# Side-chain replacements in a minibinder against a bacterial YCII-related protein

The binder covers a helix and nearby loops on a bacterial YCII-related domain-containing protein, and reaches a strand and the C-terminal tail. This surface mixes hydrophobic side chains with threonines and charged residues. The 92-residue binder meets it mainly through its N-terminal loop and second helix. All structures and binding effects here are computed rather than measured.

Target sequence: MKSIFIFILLLSVCLTYGQTKDTINLNPNYDQSLADKLGGDDYGMKSYFLVILKTGTNTTTDRELISQSFRGHLYNIDKLVREGKLIVVGPLGENTMNYRGIFILNNIKTIEEAKELLLSDPAIKNSFLDYDVISWYGSAALPEYLPYSDKIWKLKP

Starting binder: SLSGSGPMNEADLEEYAKELIAYIKELIAAKKRGRSGEMSEEDYVKFMTENNRQLMEDLYIAEHLFDRLGKKNPTLKRLYKKIQRLARELRQ

A model of the two together, with the target as the first chain:
């Protein structure tokens, strides 16, 4: 309801000024070429997949299997980052929900595609990690941080 | 068990935890040498880069094993809190 009220107010202001065709665009900084390149909608937004990594159901204490699975997990992260499919990754702090970390996946079209991608991770395949995956609506400019983040580390995260 | 294969028990995890603590302390010491100029920045980055993947893997292994074996063992809980504290120190 509050969003509808704000929208109606903005429309009234535009109509009362008798604006020309050139003033219909309410964002003077709008760059259509950049918006098209980034895949943004009229709000400059797009859909991503948010992955919440969780404790899995595998209770084995076989160190070699655990080690192989998490070594493969780290390799899979590196691969997905190189492919441009994983743009945000990081562990979660201590919590009571057994949440271990997050991914944000880019340019993945369906939840089935996202799940298939995640199953190639040995830690997920072997149930050391579980996950939830859900659509997340965010700025289409989100990946533009990556060149800056690459300039600020001495030790590769 | 220290670096053995097969299922671990609580005694094995205690030994592993002590080894991991010693390993993280070694990395903290290397970080201090890098800061003090006792080690060149190039040598520091090379050393830490070579060890970072093993450390990350060990932290995942530890998190899994302590969640399974350490919940009701006060000694293991104390050792894991120490591992977590040292890992945070290393990152700062």

Each step makes replacements in the template, meaning the best design so far, and is judged against it.

## Step 1: aspartate in place of Gly4, leucine in place of Met8, serine in place of Tyr16

These three replacements together are predicted to be strongly deleterious. In the template, Met8 hydrogen-bonds through its backbone to target Thr61 and rests against target Arg63, which Tyr16 grazes. Gly4 has no consistent partner. The variant cannot be placed reliably on the target, so its contacts cannot show which replacement is responsible. The starting design remains the template.

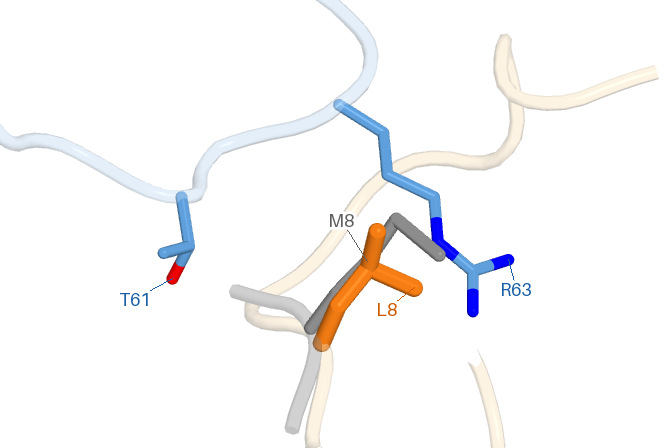
Leucine in place of Met8 near target Thr61 and Arg63, with the old side chain gray, the new one orange and target residues blue. Here and below, any dashes link polar atoms that lie close in one sampled model; a bond that most other predictions lack is treated as absent in the text.

## Step 2: glutamine in place of Glu41, phenylalanine in place of Met48

This pair is predicted to be neutral and is not kept. Glutamine gives up the salt bridge to target Lys154, while phenylalanine lies against target Leu155 as methionine does. Binder Asn52 also loses its hydrogen bond to the backbone of target Lys156. These polar links to the tail may matter little, unless the larger ring offsets their loss.

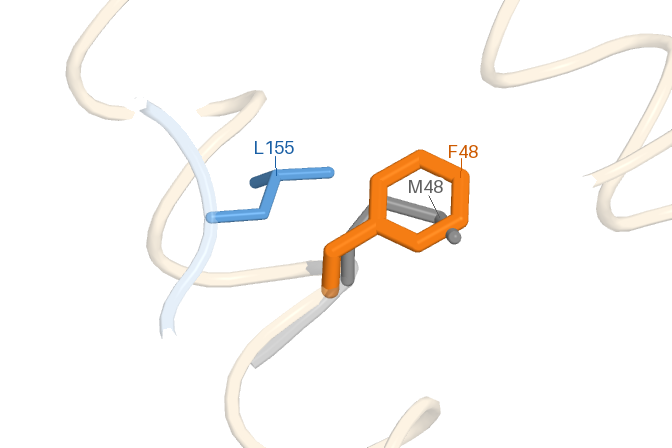
Phenylalanine in place of Met48, beside target Leu155.

## Step 3: glutamate in place of Val45

Glutamate here is predicted to be harmless, and the template stays as it is. Both side chains contact target Leu155. Glutamate's methylene groups can plausibly supply that contact while its charge stays in water.

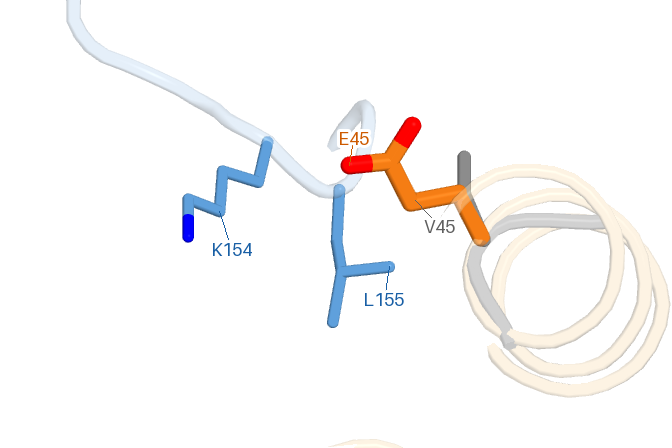
Glutamate in place of Val45, with target Lys154 and Leu155.

## Step 4: glycine in place of Arg53

With glycine, predicted affinity hardly moves, so Arg53 stays. The arginine forms a salt bridge with target Asp78, touches target Leu74 and hydrogen-bonds to its backbone. Glycine does none of this. Binder Tyr44 and Asn52 also lose their tail contacts, while Glu41 settles against target Lys154. Arginine's interactions may barely repay the cost of desolvating and ordering it.

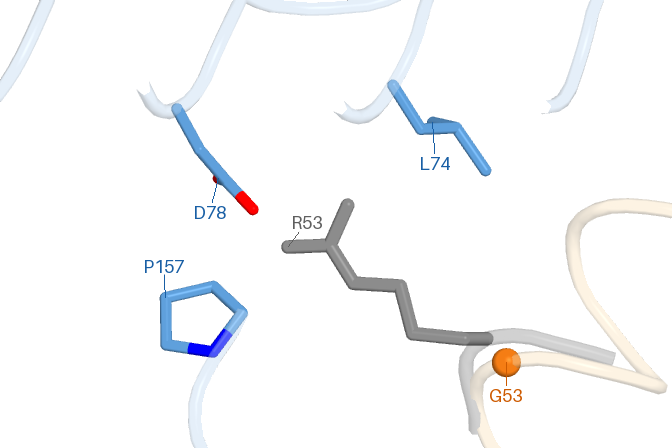
Glycine in place of Arg53, with target Leu74, Asp78 and Pro157.

## Step 5: proline in place of Arg53

Proline is likewise computed to be neutral and is set aside. It makes no lasting target contact, and binder Leu2, Tyr44 and Asn52 lose contacts too, while binder Asp67 gains a salt bridge to target Arg100. Proline usually strains a helix, and the contacts do not explain why it is tolerated here.

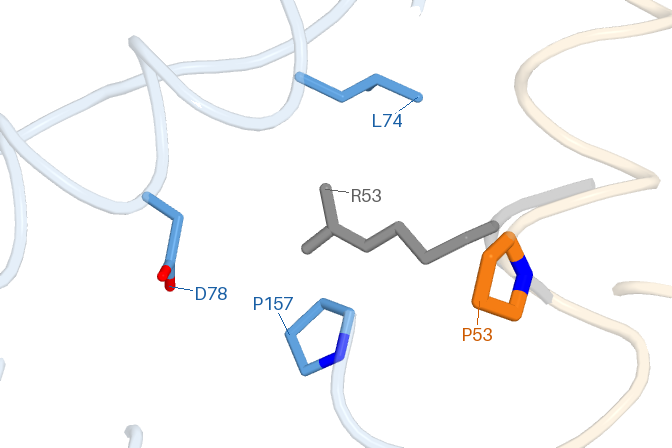
Proline in place of Arg53, near target Leu74, Asp78 and Pro157.

## Step 6: valine in place of Arg68

Valine is predicted to be beneficial and enters the template. Both residues lean on target Thr59, and binder Asp58 loses its salt bridge to target Arg63, so no added contact accounts for the gain. A compact side chain may cover the threonine with less loss of flexibility than a long, charged one.

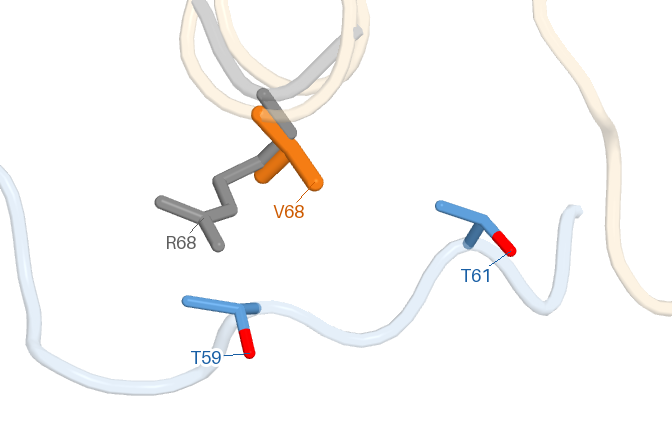
Valine in place of Arg68, beside target Thr59 and Thr61.

## Step 7: glutamine in place of Arg53

Glutamine leaves predicted affinity about level and is not adopted. The salt bridge to target Asp78 gives way to glancing contact with target Arg71 and Leu74, and binder Glu57 loses its hydrogen bond to target Ser67. Once again, the bridge from position 53 looks dispensable.

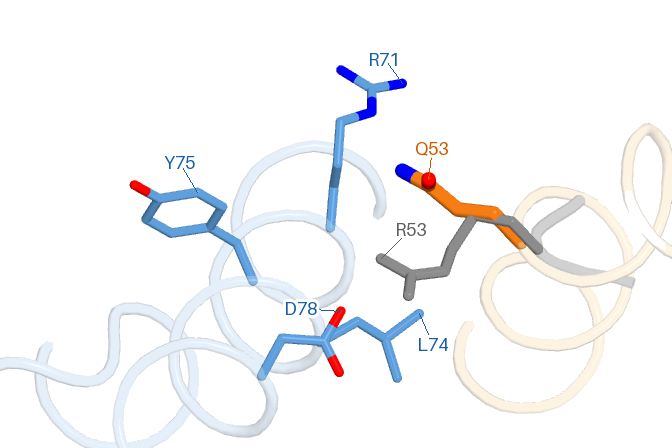
Glutamine in place of Arg53, with target Arg71, Leu74, Tyr75 and Asp78.

## Step 8: isoleucine in place of Pro7, tyrosine in place of Gly34

Predicted affinity rises with this pair, and both are carried forward. Proline only brushes target Thr61 and Asp62, whereas isoleucine sits against Asp62. In the binder's first helix, tyrosine hydrogen-bonds to target Lys154 from a position where glycine has no stable contact. Each adds an interaction, so either or both could supply the gain.

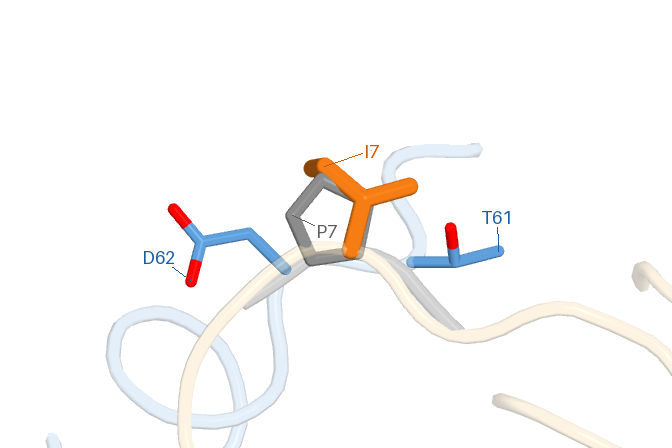
Isoleucine in place of Pro7, near target Thr61 and Asp62.

## Step 9: asparagine in place of Ser5, isoleucine in place of Met56, methionine in place of His64

This combination is computed to be unfavorable and is dropped. Binder position 5 trades contact with target Glu64 for a light touch on target Asp62, and position 56 still meets target Leu74. Methionine keeps histidine's contacts with target Ile66 and Phe128 and adds target Phe70, but loses the hydrogen bond to the backbone of target Thr60. Binder Val68 also gains contact with target Thr61. The lost hydrogen bond may outweigh the extra packing, although the other replacements could contribute.

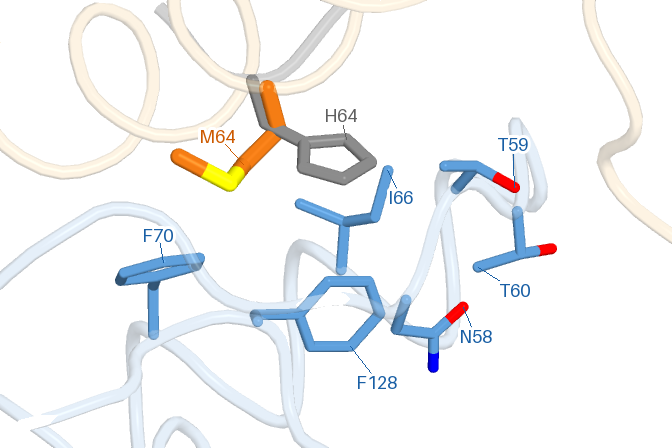
Methionine in place of His64, among target Thr60, Ile66, Phe70 and Phe128.

## Step 10: arginine in place of both Glu63 and Asp67

The double charge reversal is predicted to be neutral, leaving the template unchanged. Binder position 63 still touches target Arg100, but a salt bridge becomes a meeting of like charges. At binder position 67, where aspartate only skims the target, arginine lies on target Thr55 and hydrogen-bonds to the backbone of target Asn58. A loss and a gain may be cancelling.

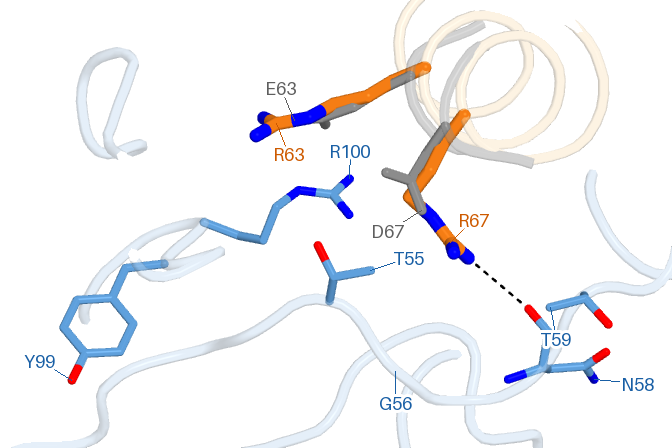
Arginines in place of binder Glu63 and Asp67, with target Thr55, Asn58 and Arg100.

## Step 11: methionine in place of Tyr44

Methionine is predicted to be harmless, but is not retained. Like tyrosine, it contacts target Leu155, which suggests that this spot does not require an aromatic ring.

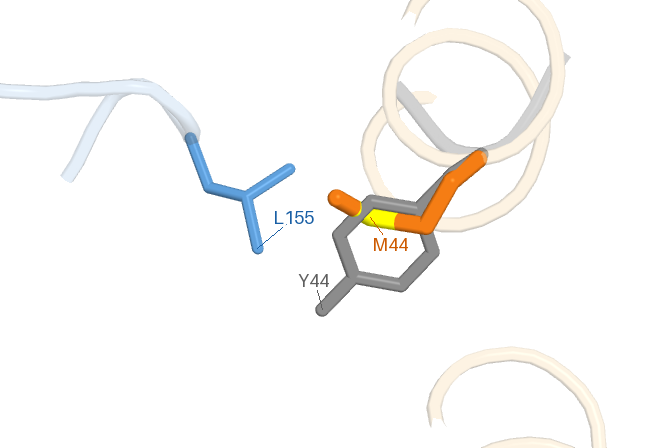
Methionine in place of Tyr44, beside target Leu155.

## Step 12: serine in place of Gly6, aspartate in place of Tyr16, asparagine in place of Arg53

Together these are computed to be favorable, and all three join the template. Serine preserves glycine's main-chain hydrogen bond with target Arg63, adds a hydrogen bond to target Asp62 and touches target Glu64. Aspartate turns tyrosine's packing against target Arg63 into a salt bridge. Position 53 only grazes target Leu74 before and after. The new polar contacts are the likeliest explanation, though no replacement is tested alone.

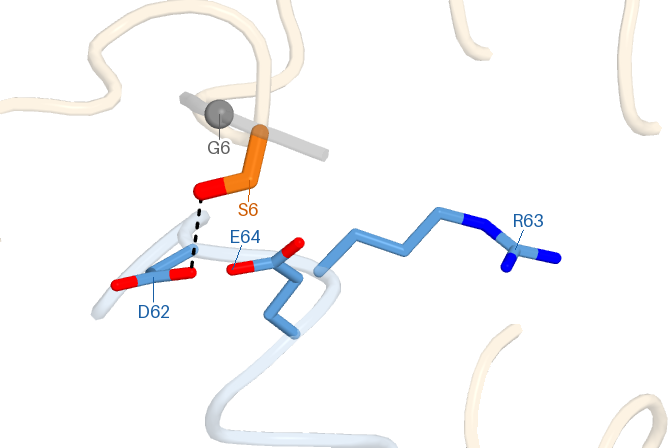
Serine in place of Gly6, with target Asp62, Arg63 and Glu64.

## Step 13: valine in place of Met8, asparagine in place of Tyr44, alanine in place of Met56

Predicted affinity falls with these smaller side chains, and none is kept. Valine maintains the contacts with target Thr61 and Arg63, and alanine still reaches target Leu74. Asparagine, however, lets go of target Leu155. Binder Tyr34 loses its hydrogen bond to target Lys154, while binder Asn52 gains one to the backbone of target Lys156. Reduced hydrophobic burial across these sites is a plausible cause.

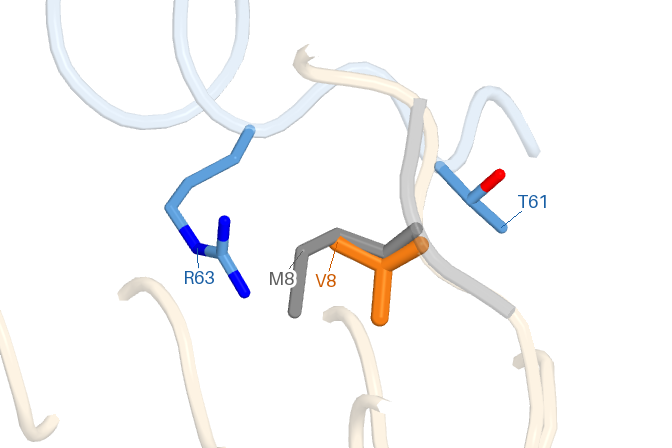
Valine in place of Met8, near target Thr61 and Arg63.

## Step 14: phenylalanine in place of Ile7, arginine in place of Glu57, glutamate in place of Asp58

This set is predicted to be harmful, so the template stands. Binder Glu57 hydrogen-bonds to target Ser67 and forms a salt bridge with target Arg71. Arginine loses both and puts a positive charge beside Arg71. That reversal probably dominates, since phenylalanine keeps the contact with target Asp62 and binder Glu58 gains a salt bridge to target Arg63.

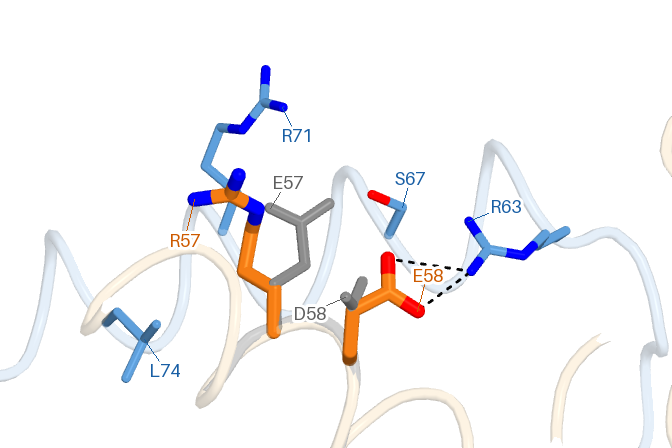
Arginine in place of Glu57 and glutamate in place of Asp58, with target Arg63, Ser67 and Arg71.

## Step 15: tyrosine in place of Ser6, asparagine in place of His64

The pair is computed to be highly unfavorable and is discarded. Tyrosine retains the contacts with target Arg63 and Glu64 but loses the hydrogen bond to target Asp62. Asparagine touches only target Ile66, giving up target Thr59, Phe128 and the hydrogen bond to the Thr60 backbone. It seems too short to do histidine's job, although the penalty cannot be divided between the replacements.

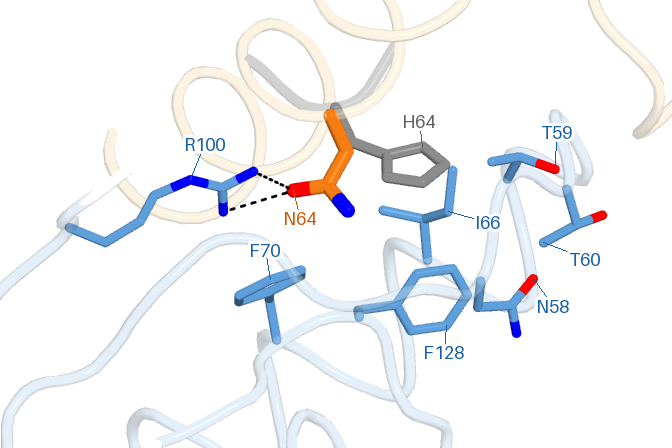
Asparagine in place of His64, among target Thr59, Thr60, Ile66 and Phe128.

## The resulting design and what the target wants

The best design is the template from step 12, with predicted binding far better than the start. It carries Ser6, Ile7, Asp16, Tyr34, Asn53 and Val68.

Final binder: SLSGSSIMNEADLEEDAKELIAYIKELIAAKKRYRSGEMSEEDYVKFMTENNNQLMEDLYIAEHLFDVLGKKNPTLKRLYKKIQRLARELRQ

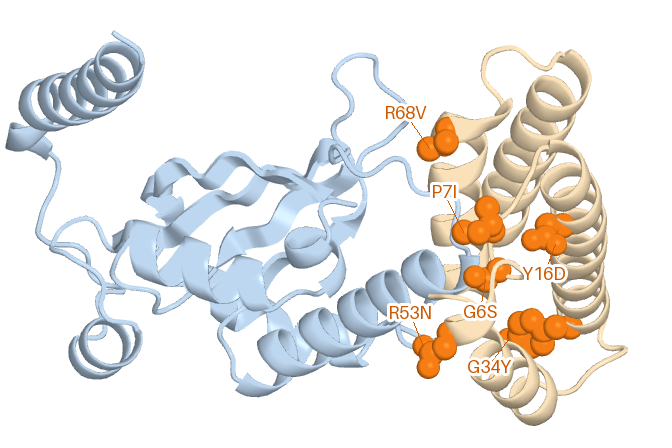
The final complex, with the target pale blue, the binder pale orange and side chains that differ from the start as orange spheres.

The predictions favor a binder loop whose backbone pairs with target Thr61 and Arg63, with a small hydrogen-bonding residue at position 6 and hydrophobic ones at 7 and 8. In the first helix, they favor an acid at 16 facing target Arg63 and a tyrosine at 34 reaching target Lys154. These preferences all come from grouped replacements.

Along the second helix, the modelled core sets Met56, Tyr60, Ile61 and Leu65 against target Ile66, Phe70 and Leu74. Around it, the predictions favor an acid at 57, a compact valine at 68, and a histidine at 64 that both packs and hydrogen-bonds. Position 53 tolerates very different residues, and positions 41, 44, 45 and 48 allow some variation.

The things to avoid, judging from the combinations predicted to bind worse, are a positive charge facing target Arg71, a residue at binder position 64 that loses the bond to target Thr60, and shrinking several hydrophobic contact residues at once.